# Design review: a nanobody against Csm2

The target was the bacterial CRISPR system Cms protein Csm2, and the binder was a 122-residue nanobody (VHH). Every structure and every effect on binding described here came from computation, not experiment.

Target sequence: MTVFNLWKDREKGLIDPLLFSETAEKFAREIGGEGKKGRNLNKGTQLRRFFDEIVRLQSQAKNDAEKWSNLLPYIHMLVSKAAYAEGRKLVSSSFVDLIKSGINQIETPRDLNVFTNFFESFMGFYKLYGPN

Starting nanobody: QVQLQESGGGLVQAGGSLRLSCAASGSISNVILRGWYRQAPGKEREFVATILSSGSTNYADSVKGRFTISRDNAKNTVYLQMNSLKPEDTAVYYCAVLLRSSSGSGRFQAYWGQGTQVTVSS

Co-folded model of the target and the binder:
Amino acid sequence: MTVFNLWKDREKGLIDPLLFSETAEKFAREIGGEGKKGRNLNKGTQLRRFFDEIVRLQSQAKNDAEKWSNLLPYIHMLVSKAAYAEGRKLVSSSFVDLIKSGINQIETPRDLNVFTNFFESFMGFYKLYGPN
Amino acid sequence: QVQLQESGGGLVQAGGSLRLSCAASGSISNVILRGWYRQAPGKEREFVATILSSGSTNYADSVKGRFTISRDNAKNTVYLQMNSLKPEDTAVYYCAVLLRSSSGSGRFQAYWGQGTQVTVSS
């Protein structure tokens, strides 16, 4: 299930105008609020591991565009990693849904760039709303 | 380091108005947002209003049309004009600032004030 959209119009290249602002802040409030209620749940340091991996994959895609088809499975592996962290009660289902929704929209390096910027905005707002 | 000080809180009758101020001291650069949050007794801290570096504002549904966030960048100050106050607005109000670190890469710093009490009597 898609819980947010990267694009207002993907074919025209129109990014959702609220994606990096209202949308990112809303998810940070929701997921951060859950983390403050739970023991060791949604810690900023835990969520940052996912952000750092996305940035690493983005960097690899920028350095060698011909690698894209080889990188795509590893981008999708983050969904499995999020589900595993949920099973260990380190992240909430809300965070897993955010990861799934974002990654399932990634077909091209451009999609990855947009998701990475969204995730960065989310991590910024998470400093206000979530546990470390 | 940034230090934030709220002022302007107090006791007011329902229907009244208050204006909160939050002055920042210390080194302020790369501001992403300034905001107001509140915490009522026995409740979790909740979002009230934010203003982004772009000037864009966002409000909690419960305060839309009654509260206005604004800023004076020259004074490093953010304001919250609170009109048509209700008893349910009673809370400690906190200001916050989110800065982007110059090192980039998803690095941020959040600063919070000590809070100012707002009490709205019926």

Residues are numbered sequentially along each chain, without an antibody numbering scheme.

The starting design sat mainly against the target helix running from Glu120 to Tyr129. Binder Leu33 in CDR1 and Leu52 in CDR2 covered target Phe125, while Leu98, Phe108 and Ala110 in CDR3 lay along the same helix. The framework also took part, with Tyr37 on target Tyr129, Phe47 on target Arg29 and Trp112 on target Leu128. Binder Arg100 formed a salt bridge with target Glu120, and the CDR3 backbone hydrogen-bonded to target Arg48 and Glu120.

## The helix face and the CDR3 loop

The first candidate put phenylalanine in place of Leu33 and glycine in place of Ala96. Its computed binding was far weaker than that of the template, meaning the best design so far. Binder Leu33 had rested on target Phe125 and Leu128, and Ala96 had grazed the latter. No reliable pose emerged, so crowding by the ring and loosening by the glycine remained guesses.

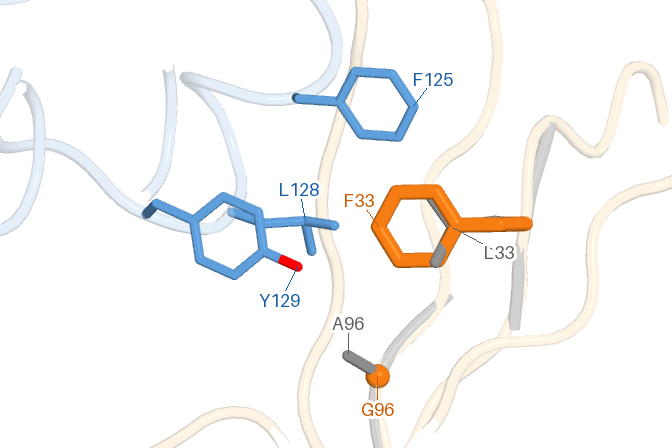
Phenylalanine at 33 and glycine at 96, overlaid on the template's pose near target Phe125, Leu128 and Tyr129, with old side chains gray, new ones orange and target residues blue. Here and below, any dashes link polar atoms that lie close in one sampled model; the text counts only contacts that most of the models share.

Phenylalanine in place of Thr50, with histidine in place of Gly106, was predicted to bind about level with the template. The pose changed, however. Binder Thr50 had brushed target Glu25 and Tyr129, whereas the phenylalanine lay against target His76 and Val79. The histidine kept neither of the glycine's backbone bonds to target Arg48 and Glu120. A similar result thus concealed a different interface.

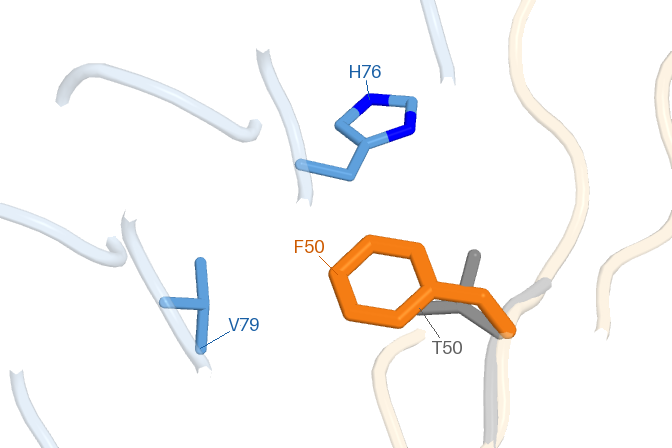
Phenylalanine at 50 beside target His76 and Val79, with the old binder overlaid on the new pose.

Phenylalanine in place of Arg100 and glutamine in place of Arg107 yielded a binder modelled as equivalent to the template. The salt bridge to target Glu120 and the loop's backbone bonds disappeared, but so did a positive charge close to target Arg48. Binder Ile32 and Leu98 gained contact with target Phe125, and binder Ser56 bonded to target Glu22. Gains and losses plausibly cancelled.

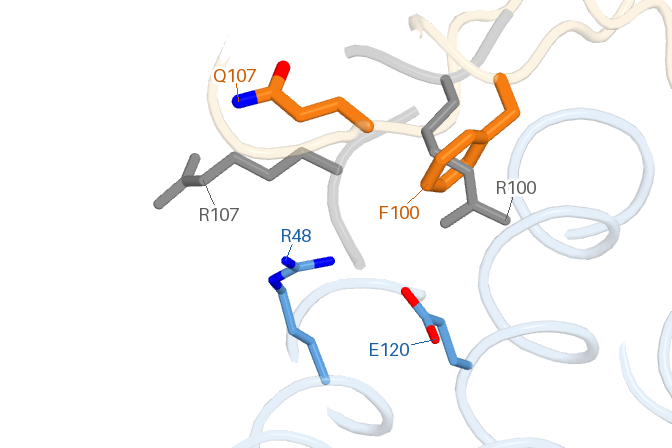
Phenylalanine at 100 and glutamine at 107, with target Arg48 and Glu120.

Next came valine in place of Leu33 and isoleucine in place of Leu98. Predicted affinity worsened sharply. Between them, the leucines had covered target Gly124, Phe125, Lys127 and Leu128, and the candidate could not be placed with confidence. Both replacements were hydrophobic but branched nearer the backbone, suggesting that shape mattered at one or both sites.

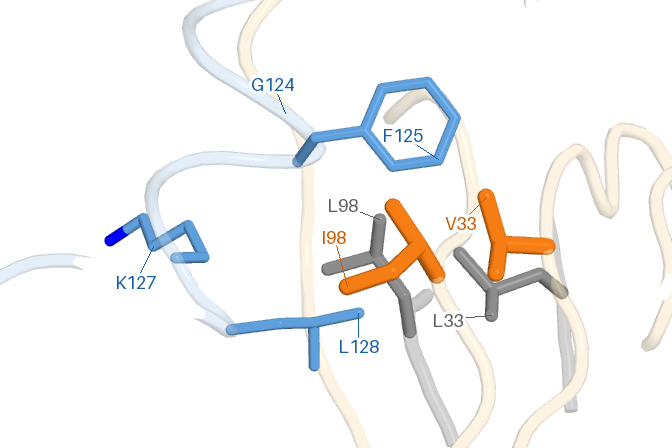
Isoleucine at 98 and valine at 33, with target Gly124, Phe125, Lys127 and Leu128.

For asparagine in place of Gly106 and phenylalanine in place of Arg107, expected affinity showed no real departure from the template. The asparagine leaned on target Glu120, where glycine had made a backbone bond, and the phenylalanine only skimmed that residue. Binder Arg100 lost its salt bridge, and binder Tyr37 moved from target Tyr129 to Leu128. New contacts with target Phe125 and Lys36 may have compensated.

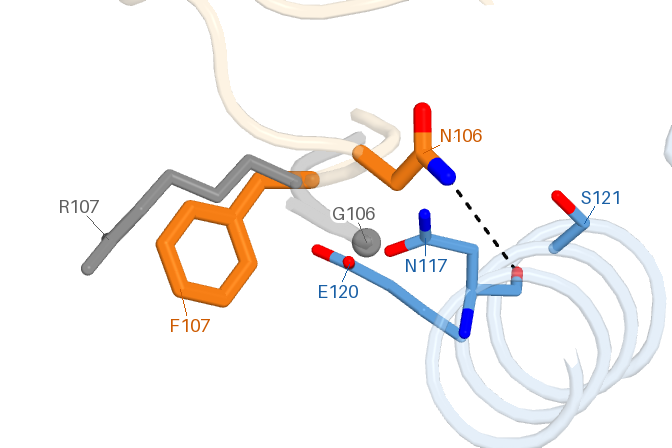
Asparagine at 106 and phenylalanine at 107 near target Asn117, Glu120 and Ser121, with the old binder overlaid on the new pose.

With arginine in place of Gly104 and lysine in place of Ser105, the modelled interface became neither stronger nor weaker. Binder position 104 had no lasting partner before or after. The lysine exchanged serine's backbone bond to target Arg48 for packing against target Phe51, Val55 and Glu120 and a hydrogen bond to target Gln58. The contacts did not explain why this brought no benefit.

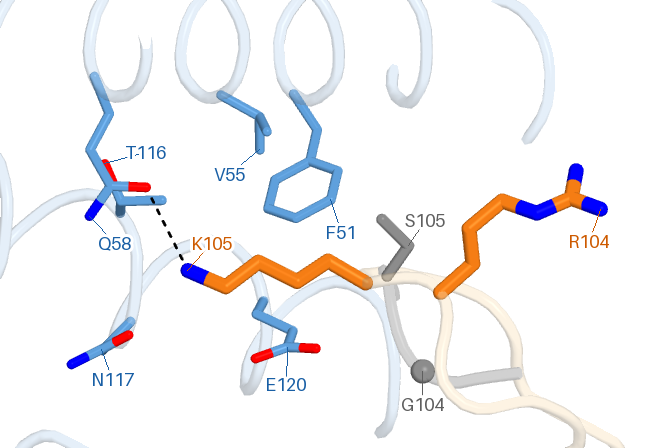
Lysine at 105 and arginine at 104, with target Phe51, Val55, Gln58 and Glu120.

## The loops around target Phe125 and Glu22

Serine in place of both Leu33 and Arg107 gave tighter computed binding. Binder Ser33 only grazed target Phe125 and Leu128, but binder Ile32 now met Phe125, and binder Leu52 and Ser56 engaged target Glu22. Binder Ser107 had no stable partner and removed the like charge beside target Arg48. Hydrogen bonds to target Arg48 and Tyr129 were lost. Earlier candidates had removed that charge without gain, which hinted at a role for position 33, although neither mutation was tested alone. This candidate became the template.

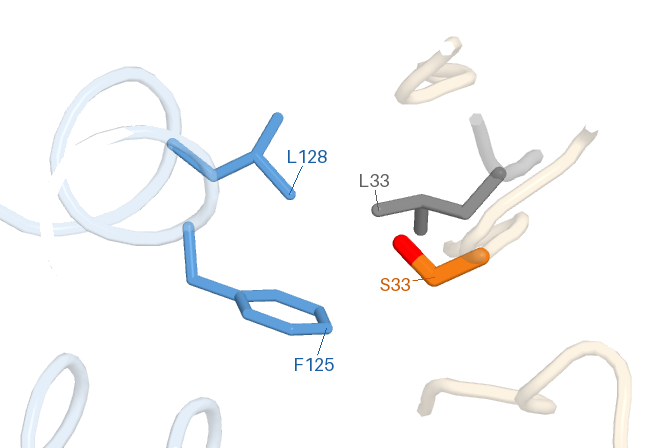
Serine at 33, with target Phe125 and Leu128.

The prediction for methionine in place of Ser56 and tyrosine in place of Asn58 fell far below the new template. Binder Ser56 had hydrogen-bonded to target Glu22, while binder Asn58 had lightly touched target Arg29. No dependable pose remained. Loss of the serine hydroxyl was one possible cause, and added bulk at either site another.

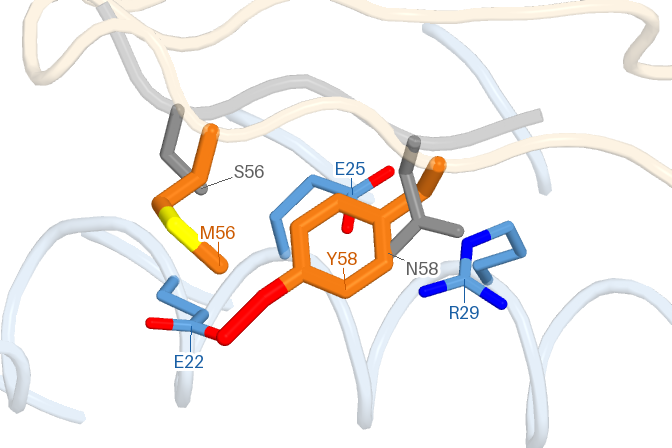
Tyrosine at 58 and methionine at 56, with target Glu22, Glu25 and Arg29.

Leucine in place of Ile32 and valine in place of Phe108 produced a binder predicted to match the template. The leucine kept the contact with target Phe125. The valine covered less of the helix than phenylalanine had, but its backbone bonded to target Glu120 and Lys127. Elsewhere, bonds to target Glu25 and Glu120 were lost and one to target Lys36 appeared. Both positions seemed to tolerate another hydrophobic residue, though neither mutation was kept.

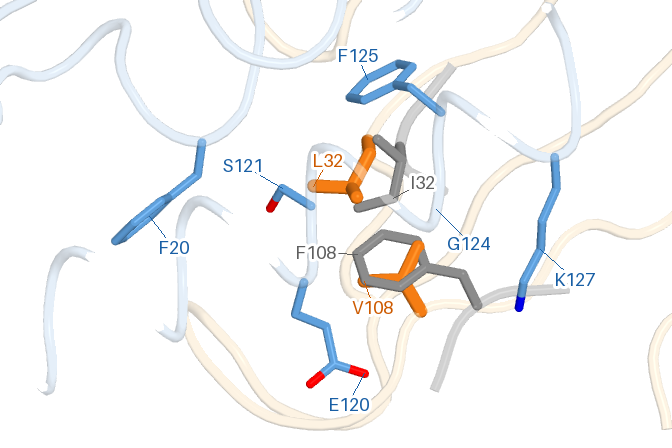
Valine at 108 and leucine at 32, with target Glu120, Gly124, Phe125 and Lys127.

Another candidate carried glycine in place of Ser54 and aspartate in place of Ser56. Predicted affinity dropped steeply. Both serines had been near target Glu22, the first marginally and the second through a hydrogen bond. An aspartate there would probably repel the glutamate, though there was no trustworthy pose to confirm it.

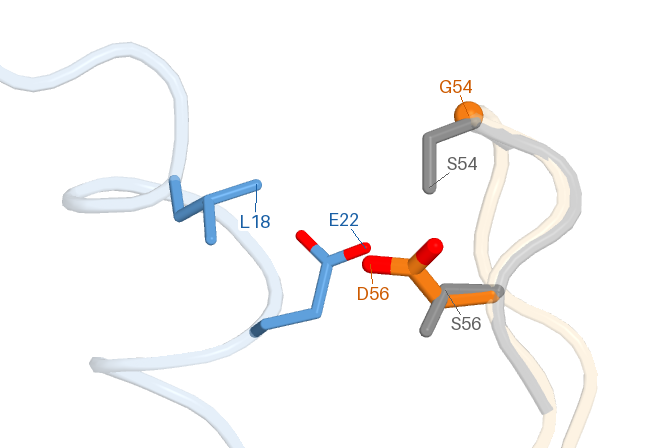
Aspartate at 56 and glycine at 54, overlaid on the template's pose near target Leu18 and Glu22.

For valine in place of Thr50 and tyrosine in place of Ser56, expected affinity showed a large decline from the template. The original hydroxyls had bonded to target Glu25 and Glu22, respectively. Valine has no hydroxyl and tyrosine holds its own much farther out, so both bonds may have been forfeited. The candidate's placement was uncertain.

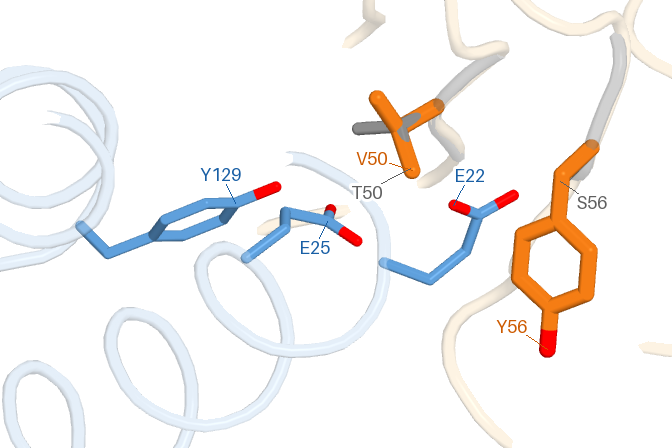
Tyrosine at 56 and valine at 50, overlaid on the template's pose near target Glu22, Glu25 and Tyr129.

With proline in place of Ser33 and serine in place of Gly106, the modelled interface became far weaker. Binder Ser33 had only brushed target Phe125 and Leu128, as binder Gly106 had target Glu120, so lost contacts hardly explained the absence of a settled pose. Both mutations restrict the backbone, which could have altered the loops.

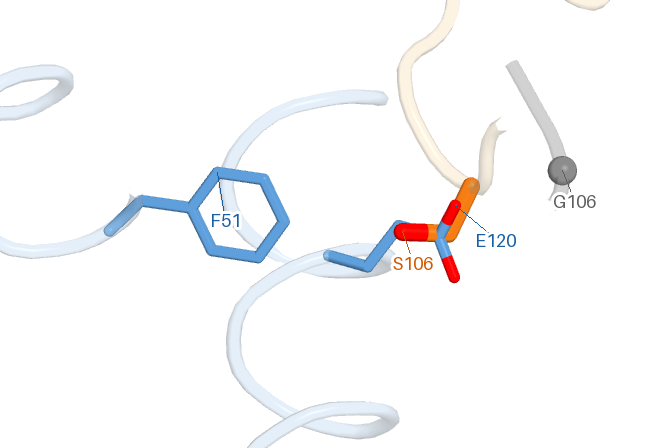
Serine at 106, overlaid on the template's pose near target Phe51 and Glu120.

Asparagine in place of both Ile32 and Leu52 gave much weaker computed binding. Both original side chains had pressed against target Phe125, and the leucine also against target Ser21 and Glu22. No convincing pose was found. Short polar amides probably made a poor substitute for the hydrocarbon around that aromatic ring.

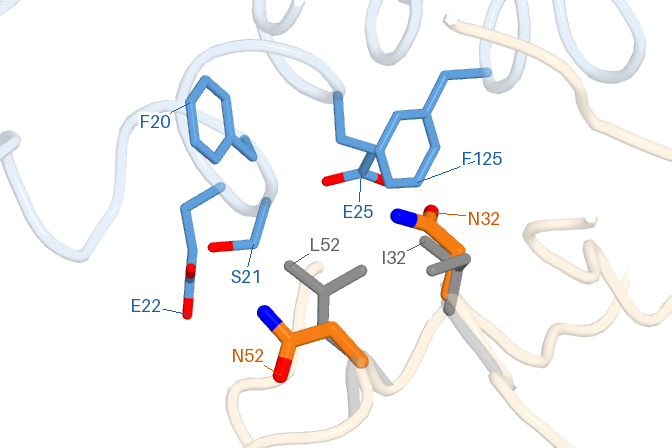
Asparagines at 52 and 32, overlaid on the template's pose near target Ser21, Glu22 and Phe125.

## CDR2 and the length of the helix

The prediction placed threonine in place of Ser54, together with methionine in place of Phe108, above the template. Where serine had scarcely reached target Glu22, threonine both packed against it and hydrogen-bonded to it. The methionine stayed on target Ser121 and Gly124 and made a backbone bond to target Lys127. Binder Tyr37 gained target Leu128 and the backbone of binder Arg45 bonded to target Lys36, while binder Thr50 lost its bond to target Glu25. Either mutation could have supplied the gain, and both entered the template.

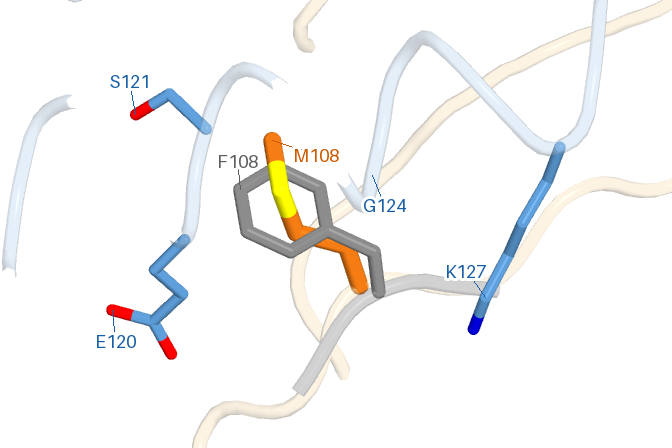
Methionine at 108, with target Glu120, Ser121, Gly124 and Lys127.

Histidine in place of Ser33 and valine in place of Ser56 yielded a binder predicted to be far looser. The first serine had sat lightly against target Phe125 and Leu128, and the second against target Glu22. Without a credible pose, a poorly fitting ring at 33 could not be distinguished from the cost of losing the hydroxyl at 56.

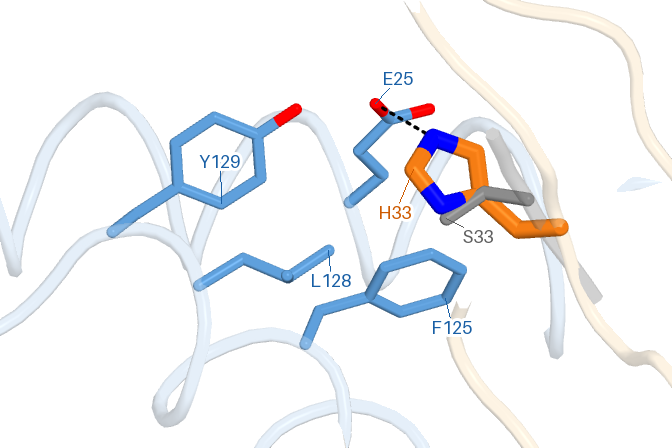
Histidine at 33, with target Glu25, Phe125, Leu128 and Tyr129.

Glutamine in place of Ser33 came with isoleucine in place of Thr57. Predicted affinity improved. Unlike the serine, the glutamine packed against target Phe125 and hydrogen-bonded to target Tyr129. Binder Thr50 also gained packing against that tyrosine, and binder Glu44 against target Lys36. Binder position 57 had no consistent target contact in either form. The contacts therefore pointed to glutamine, though an indirect effect of isoleucine could not be excluded. Both were carried into the template.

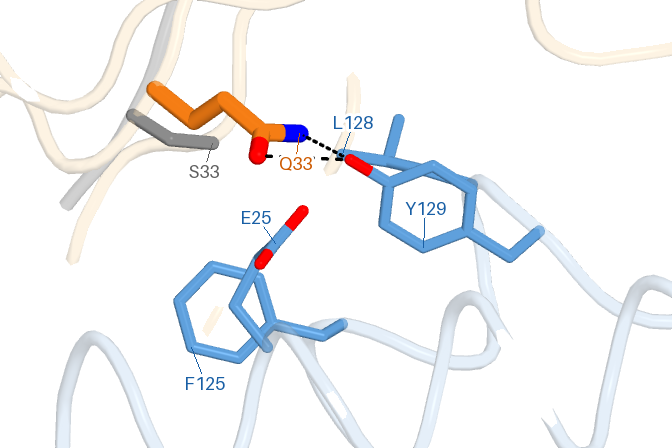
Glutamine at 33, with target Glu25, Phe125, Leu128 and Tyr129.

For alanine in place of Leu52 and aspartate in place of Ser56, expected affinity declined greatly from the template. The leucine had spanned target Glu22, Glu25 and Phe125, and the serine had bonded to target Glu22. The new pose was unresolved, but the pair likely removed packing while setting a negative charge beside an acidic patch.

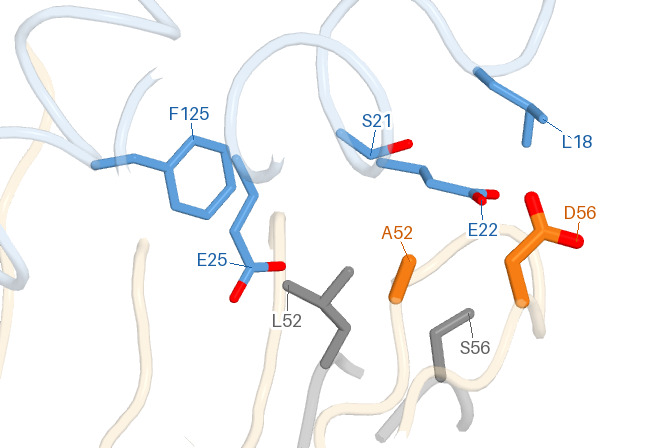
Alanine at 52 and aspartate at 56, with target Glu22, Glu25 and Phe125.

With phenylalanine in place of Thr50 and asparagine in place of Thr54, the modelled interface became much weaker. The threonines had provided packing and hydrogen bonds to target Tyr129 and Glu22, respectively, and no secure pose survived their replacement. Phenylalanine at 50 had earlier accompanied a change of pose, so the ring may have been too large for this arrangement.

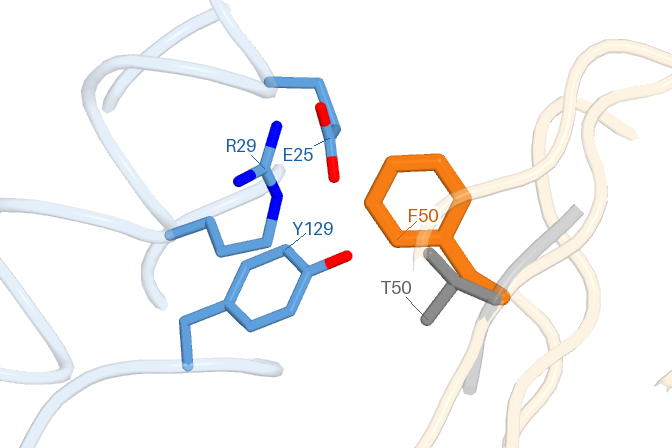
Phenylalanine at 50, overlaid on the template's pose near target Glu25, Arg29 and Tyr129.

## The whole interface

The best design carried glutamine in place of Leu33, threonine in place of Ser54, isoleucine in place of Thr57, serine in place of Arg107 and methionine in place of Phe108. It was predicted to bind far better than the start, with a confidently modelled interface.

Final nanobody: QVQLQESGGGLVQAGGSLRLSCAASGSISNVIQRGWYRQAPGKEREFVATILSTGSINYADSVKGRFTISRDNAKNTVYLQMNSLKPEDTAVYYCAVLLRSSSGSGSMQAYWGQGTQVTVSS

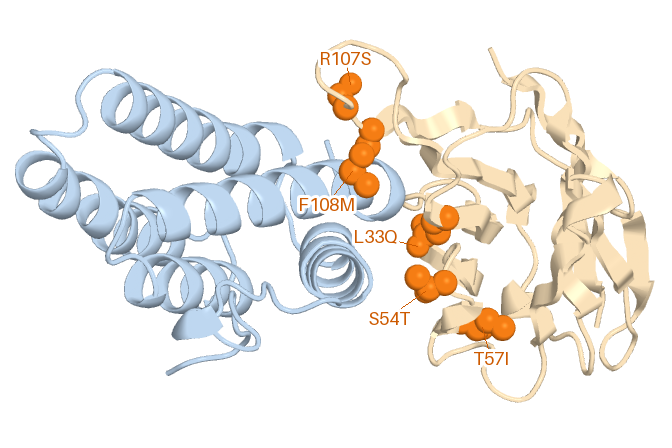
The final complex, with the target pale blue, the binder pale orange and side chains that differ from the start as orange spheres.

The predictions favored hydrophobic cover over target Gly124, Phe125 and Leu128, supplied by binder Ile32, Leu52, Leu98 and Met108 and by framework Tyr37 and Trp112. Beside that patch, they favored neutral hydrogen-bonding side chains: binder Gln33 and Thr50 for target Tyr129, binder Thr54 and Ser56 for target Glu22, and binder Asn58 for target Arg29. Framework Phe47 bridged target Arg29 and Tyr129, while framework Glu44 and Arg45 met target Lys36. The early bonds from binder positions 100, 105 and 106 appeared dispensable.

Because mutations came in pairs, the evidence against any single one was indirect. Still, every candidate that replaced binder Ser56 fared far worse, as did those with a ring or valine at 33. The predictions favored keeping that serine, using glutamine or serine at 33, and avoiding negative charge near target Glu22, a bulky ring at binder position 50, and small or polar replacements for binder Ile32 and Leu52.